User: The target is a DUF4920 domain-containing protein from Cytophagales, possibly just one domain of it, and the binder is a 64-residue minibinder.

Target: MKKFYLALILCLFGFLFGCQEEKKESTKQVATATVYFGDEFEIKEAQSPEQLVQLLEGKDSVEVQLSGEILEVCQKKGCWMTLPLGEENLLVRFKDYGFFVPKDAAGKQTNMKGIARKQVIDVATLQHYAEDAGKSAEEIAAITEDQVKYTFEASGVTIQ

Starting binder: DEERENFKRFVSDWSEKDYEEMRKAFKNDDYRKARKIFKKNQGLDLYKEADEEMFDFFEKFFRQ

The two are predicted to dock like this:
Amino acid sequence: MKKFYLALILCLFGFLFGCQEEKKESTKQVATATVYFGDEFEIKEAQSPEQLVQLLEGKDSVEVQLSGEILEVCQKKGCWMTLPLGEENLLVRFKDYGFFVPKDAAGKQTNMKGIARKQVIDVATLQHYAEDAGKSAEEIAAITEDQVKYTFEASGVTIQ
Amino acid sequence: DEERENFKRFVSDWSEKDYEEMRKAFKNDDYRKARKIFKKNQGLDLYKEADEEMFDFFEKFFRQ
Repeated sequence: MKKFYLALILCLFGFLFGCQEEKKESTKQVATATVYFGDEFEIKEAQSPEQLVQLLEGKDSVEVQLSGEILEVCQKKGCWMTLPLGEENLLVRFKDYGFFVPKDAAGKQTNMKGIARKQVIDVATLQHYAEDAGKSAEEIAAITEDQVKYTFEASGVTIQ
Repeated sequence: DEERENFKRFVSDWSEKDYEEMRKAFKNDDYRKARKIFKKNQGLDLYKEADEEMFDFFEKFFRQ
């Protein structure tokens, strides 16, 4: 009778060993191919979106290369995308809408060549936007300052 | 011209109903309706993003 219980313990031990098949997956970075959209360009020293504030100090526009992680892509046909810019997103549109990017590009790295612009949106315009959005009179009246917004017109984009 | 061909490609997947409603919205200066149709077809909330350049491109060709 005592030998029978020993065989049962060995079976349980073998079953527990099978439950540890999960090895830590080696975090190998998947090799990515660089794909060009729009104009081809030589990838050079790229700026981050956050640097646009300084680059556009005293200017309305600057020609620049940007790099960063793509946050969102238009799910209709890839006709716009966004990159992070502090608490807000940098909207990227494509020159003359002559090219689109893949709808599944979010999370991938991009290099872009193009024109960054600084736009000042005055209080009256912001209030009209809020009215068009159906905001309350109190919400509209709370809009008291002009907004500075940055945009980017890409003539060429890489995605990796 | 090149811009017109790009516009045609840009709106090529819009329903005919939405295309005609967009033309009517601009004819009537109904910018609230025009922005709703734009968001439906492009997935961008222009109120939040305030990108007038993209909107103005569409307005240019829808008013022709």

Where does the binder sit?

Expert: It covers target strands and loops bearing Trp80, Leu91, Arg93, Tyr97 and Phe100, and reaches a helix bearing Tyr129 and Asp132. All structures and binding effects here are computed, not measured, and may be mistaken.

User: What does R32Y+F57V do?

Expert: This variant ranks lower. In the starting binder, Arg32 hydrogen-bonds to the backbone of target Asp132, and Phe57 rests against target Tyr97. The variant has no reliable placement, so either the lost charge or the lost ring could be responsible.

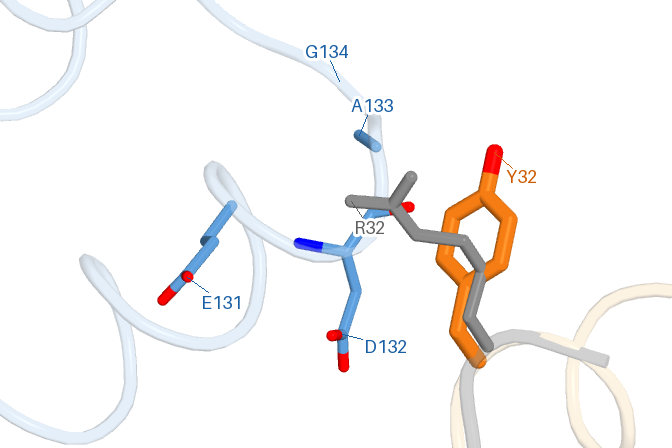
R32Y overlaid on the earlier pose near target Glu131 and Asp132, with the old side chain gray, the new one orange and target residues blue. Throughout, dashed lines are the polar contacts of just the one model drawn; the description keeps to bonds found in a majority of the models.

User: And N6R, in the first helix?

Expert: It is expected to hurt. Binder Asn6 hydrogen-bonds to the target's Asp96 backbone and lies against Tyr97. Arginine leaves the pose uncertain, perhaps because it is too long for this spot.

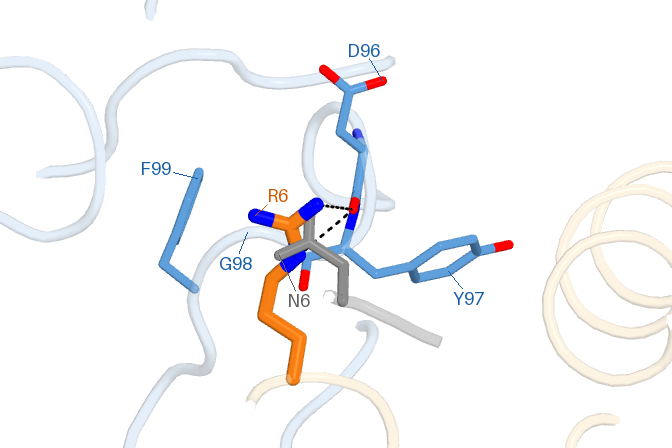
N6R beside target Asp96 and Tyr97.

User: How about A50P, in a loop?

Expert: The modelled interface improves, and this becomes the parent sequence. Binder Ala50 only grazes the target, whereas proline settles against target Ile121 and Lys149. Its ring adds nonpolar surface and may also stiffen the loop.

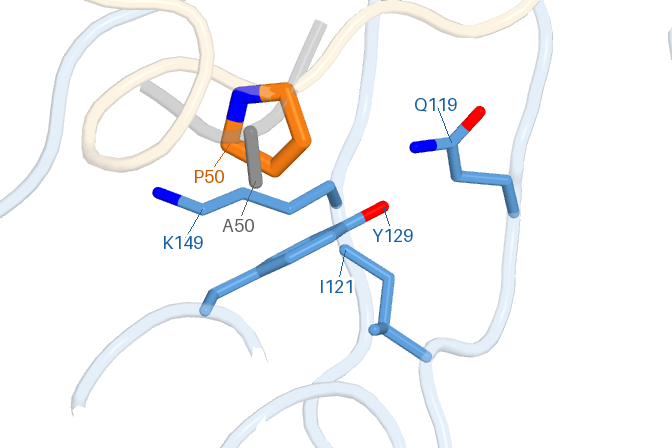
A50P near target Ile121 and Lys149.

User: What about K40Y, in the third helix?

Expert: It ranks far lower, with no dependable pose. Binder Lys40 only skims target Lys76 in the parent sequence, so the contacts don't explain the drop.

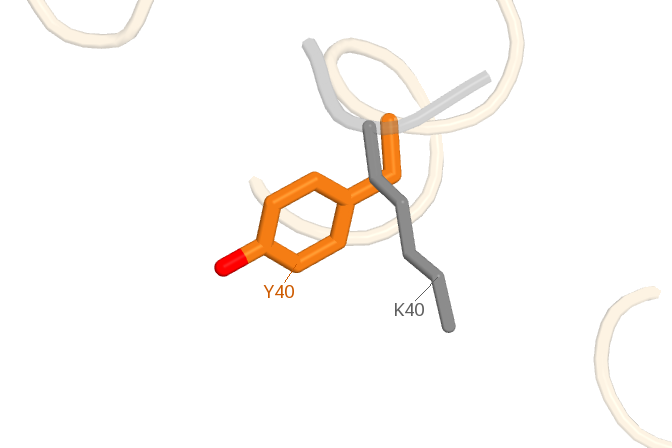
K40Y, with no target residue close enough to draw.

User: And Q42L+G43W+L44Y+P50T?

Expert: The modelled interface deteriorates sharply, and the placement is unclear. In the parent sequence, Gln42 makes a backbone hydrogen bond with target Trp80, Gly43 lies near that residue, and Leu44 nestles against target Trp80 and Leu91. New rings might crowd this patch, but Pro50 is lost too, so no single edit can be blamed.

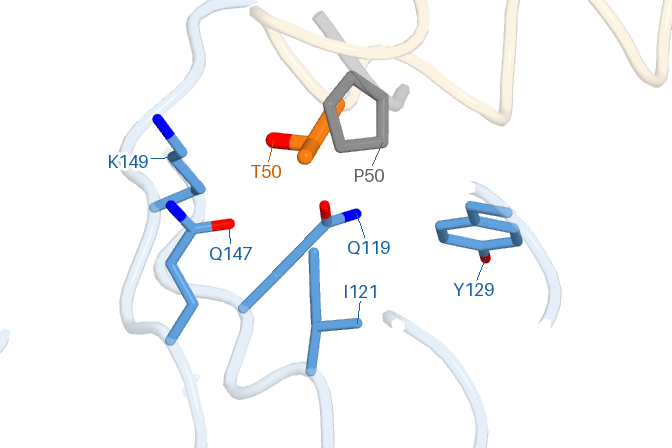
P50T near target Ile121 and Lys149.

User: What happens with Y47E+F57I?

Expert: Predicted binding weakens greatly. Binder Tyr47 lies against target Tyr129 and hydrogen-bonds to Asp132, while binder Phe57 covers target Asp96 and Tyr97. Both rings go, and glutamate might repel Asp132, though no trustworthy pose emerges to show it.

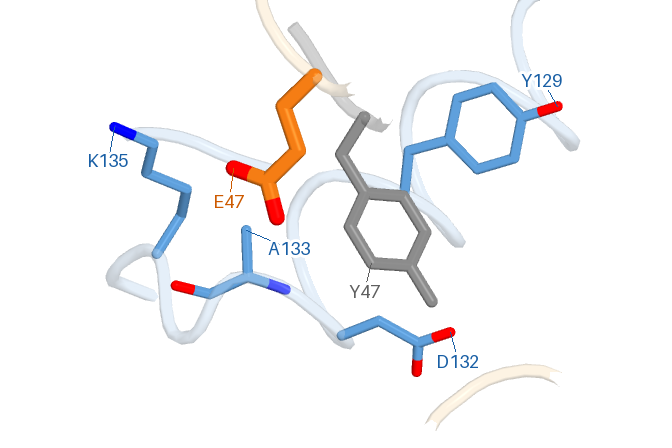
Y47E overlaid on the earlier pose near target Tyr129 and Asp132.

User: And N6F?

Expert: It ranks far lower and yields no convincing pose. Phenylalanine cannot make Asn6's hydrogen bond to the target's Asp96 backbone. Taken with the arginine result, this suggests that large side chains fit poorly here.

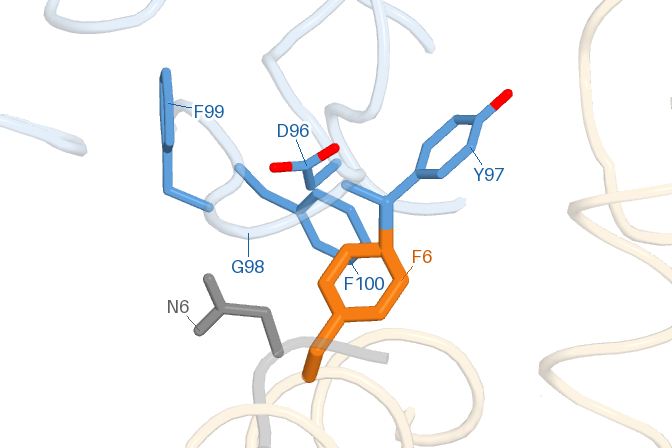
N6F beside target Asp96 and Tyr97.

User: How does F10Y+R35F+Q42Y+Y47A fare?

Expert: It is expected to hurt badly, and its pose is unresolved. Binder Phe10 sits against target Cys79, Tyr97 and Phe100, a largely nonpolar patch that may not welcome a hydroxyl. Alanine also removes Tyr47's ring from target Tyr129. These effects cannot be separated from those of replacing binder Arg35 and Gln42.

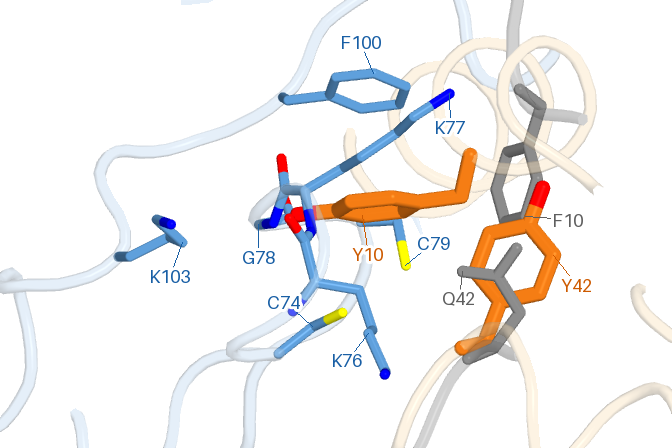
F10Y+Q42Y overlaid on the earlier pose near target Lys77, Cys79 and Phe100.

User: What about K40H+F58L?

Expert: This variant ranks far lower and has no reliable placement. Binder Lys40 and Phe58 only brush target Lys76 and Tyr97, respectively, so their contacts offer little explanation.

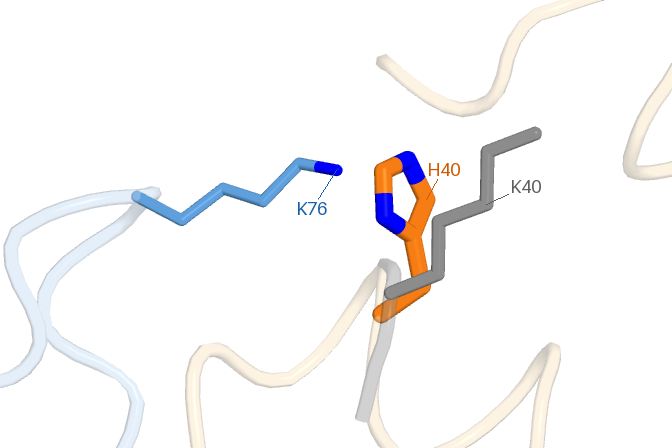
K40H near target Lys76.

User: And V11K+K48W?

Expert: The modelled interface deteriorates. Binder Val11 is at the fringe near target Lys77, and binder Lys48 near target Lys149. A lysine at 11 could repel Lys77, but with the pose uncertain, that is a guess.

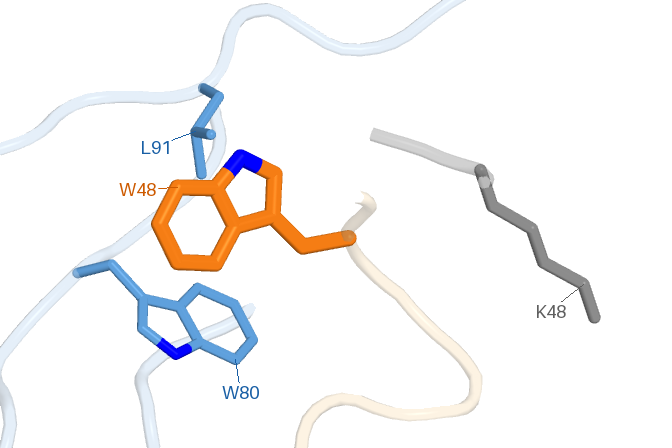
K48W overlaid on the earlier pose near target Trp80 and Leu91.

User: What does E3K+F10I+G43A+F57Y do?

Expert: It is predicted to weaken binding greatly. Replacing binder Glu3 should relieve repulsion from target Asp96, but the variant also alters Phe10 and Phe57, both against target Tyr97, and Gly43 near target Trp80. Without a dependable pose, the cause stays open.

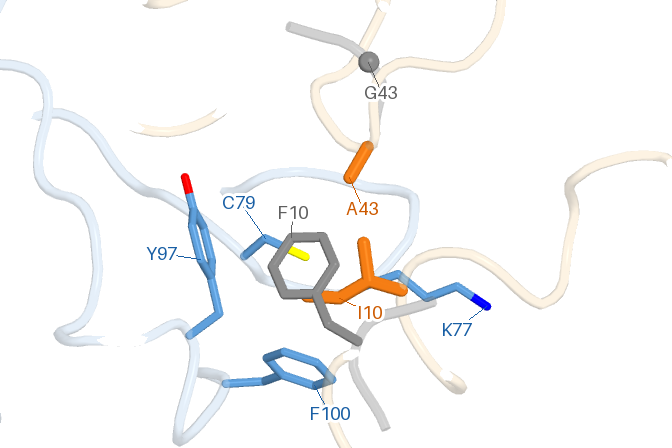
F10I+G43A near target Cys79, Tyr97 and Phe100.

User: And F10L+Q42F?

Expert: It ranks far higher and becomes the parent sequence. Binder Leu10 keeps the contacts with target Cys79, Tyr97 and Phe100, though the backbone bond to Lys77 goes. Binder Phe42 retains the backbone bond with target Trp80 and adds packing against Cys79, Trp80 and Tyr97. Elsewhere, binder Met54 reaches target Leu91, while binder Glu52 loses a hydrogen bond to target Tyr129. The pair may fill the nonpolar patch better, but neither edit can be credited alone.

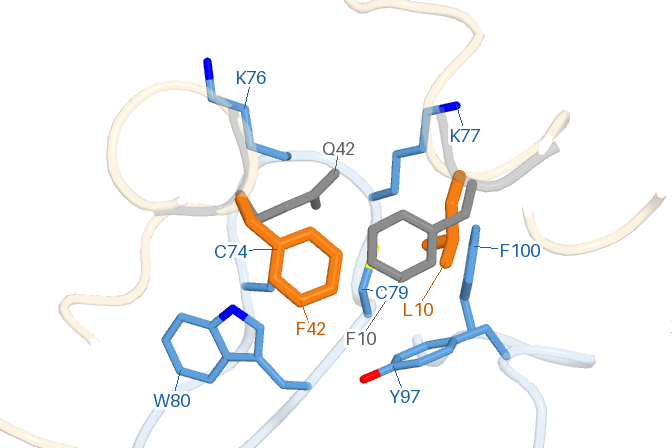
F10L+Q42F among target Cys79, Trp80, Tyr97 and Phe100.

User: How about R32K+K40W+D51H+E52Y?

Expert: The modelled interface deteriorates severely. Binder His51 keeps Asp51's contact with target Leu91 but loses its salt bridge to Arg93, and binder Lys32 gives up arginine's hydrogen bond to target Asp132. Binder Tyr52 gains contact with target Tyr129, and binder Trp40 a backbone bond with target Lys76, but these apparently don't compensate.

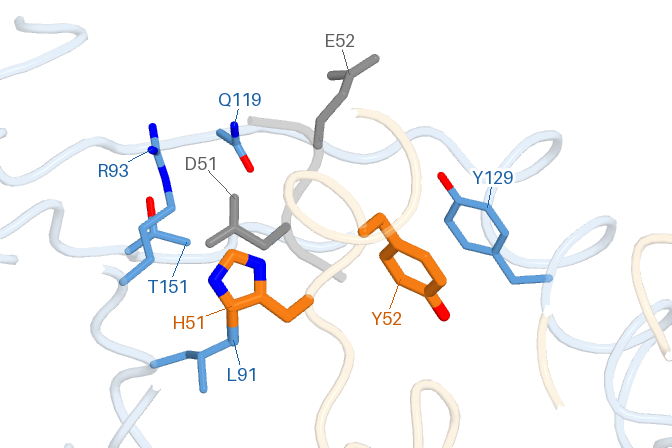
D51H+E52Y near target Leu91, Arg93 and Tyr129.

User: And F42Y+Y47D+E49L+F58Y?

Expert: It ranks far lower. Binder positions 42 and 58 both lose contact with target Tyr97. Binder Asp47 trades tyrosine's hold on target Tyr129, Asp132 and Ala133 for a backbone bond with Lys149, while position 49 stays peripheral. Reduced packing on both target tyrosines is a plausible cause.

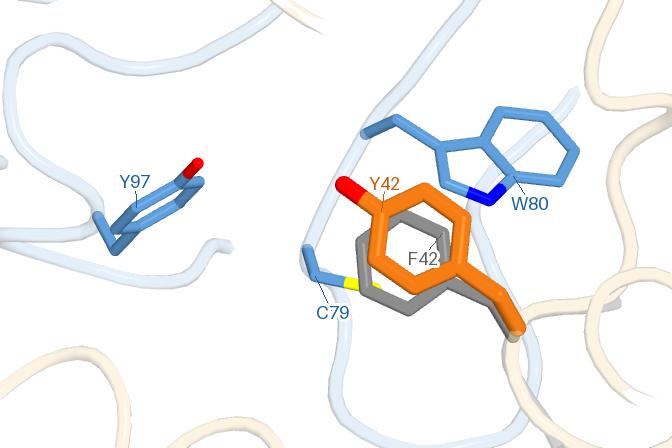
F42Y near target Cys79, Trp80 and Tyr97.

User: What about L10I+F42V+E49N+E53D?

Expert: It is predicted to strengthen binding and becomes the parent sequence. Binder Asn49 gains a hydrogen bond to target Asn89, binder Asp53 forms salt bridges with target Arg93 and Arg117, and binder Arg35 now pairs with target Asp132. Some packing goes: binder Ile10 keeps target Tyr97 and Phe100 but leaves Cys79, binder Val42 keeps just the backbone bond with target Trp80, and binder Pro50 leaves target Ile121. The polar gains may outweigh these losses. Isoleucine at 10 also appears in an earlier, much poorer variant, so context seems to matter.

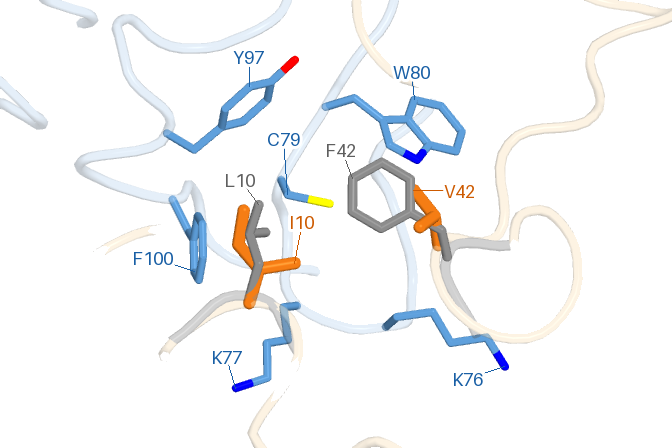
F42V+L10I near target Trp80, Tyr97 and Phe100, with the old binder overlaid on the new pose.

User: And N6I?

Expert: It ranks about the same, so the parent sequence stays. Binder Ile6 replaces the hydrogen bond to target Asp96 with packing against it and still touches Tyr97, while binder Ile10 loses target Phe100. The bond thus looks dispensable in this parent sequence, and size may matter more.

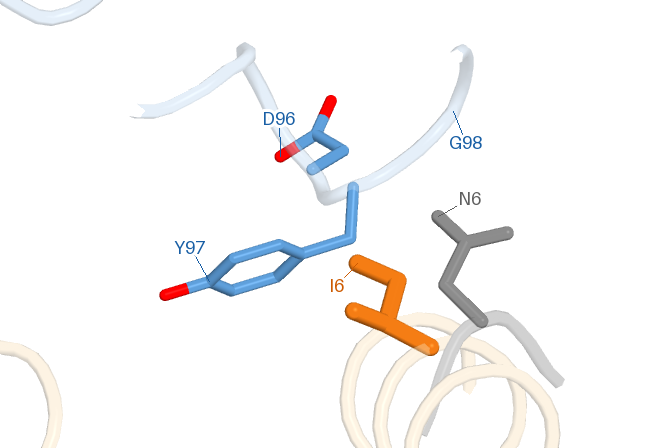
N6I beside target Asp96 and Tyr97.

User: Which design is best overall?

Expert: The one carrying F10I+Q42V+E49N+A50P+E53D. It ranks far higher than the start, and its interface is predicted with confidence.

Final binder: DEERENFKRIVSDWSEKDYEEMRKAFKNDDYRKARKIFKKNVGLDLYKNPDEDMFDFFEKFFRQ

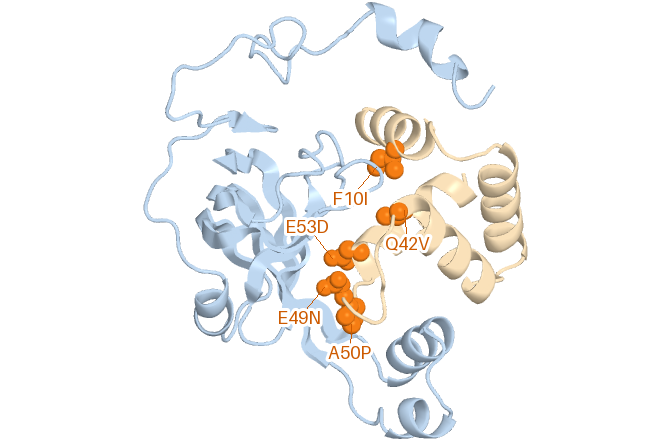
The whole final complex, with the target pale blue, the binder pale orange and side chains that differ from the start as orange spheres.

User: So what does this target want from a binder?

Expert: The predictions favor nonpolar cover for its aromatic residues. Binder Ile10, Met54 and Phe57 meet target Tyr97, binder Leu44 meets target Trp80 and Leu91, and binder Tyr47 and Pro50 meet target Tyr129. Proline at 50 is the one gain traced to a single edit. Position 42 makes a backbone bond with target Trp80, and the leading designs carry phenylalanine or valine there, with leucine or isoleucine at 10.

Around these, they favor polar partners: binder Asp53 for target Arg93 and Arg117, binder Asn49 for target Asn89, and binder Arg32 and Arg35 for target Glu131 and Asp132.

They disfavor large side chains such as arginine or phenylalanine at binder position 6, and aromatic rings at 40. Variants that replace Tyr47 or Phe57, or put tyrosine at 42, also rank lower, though always with other edits present, so those cautions are less certain.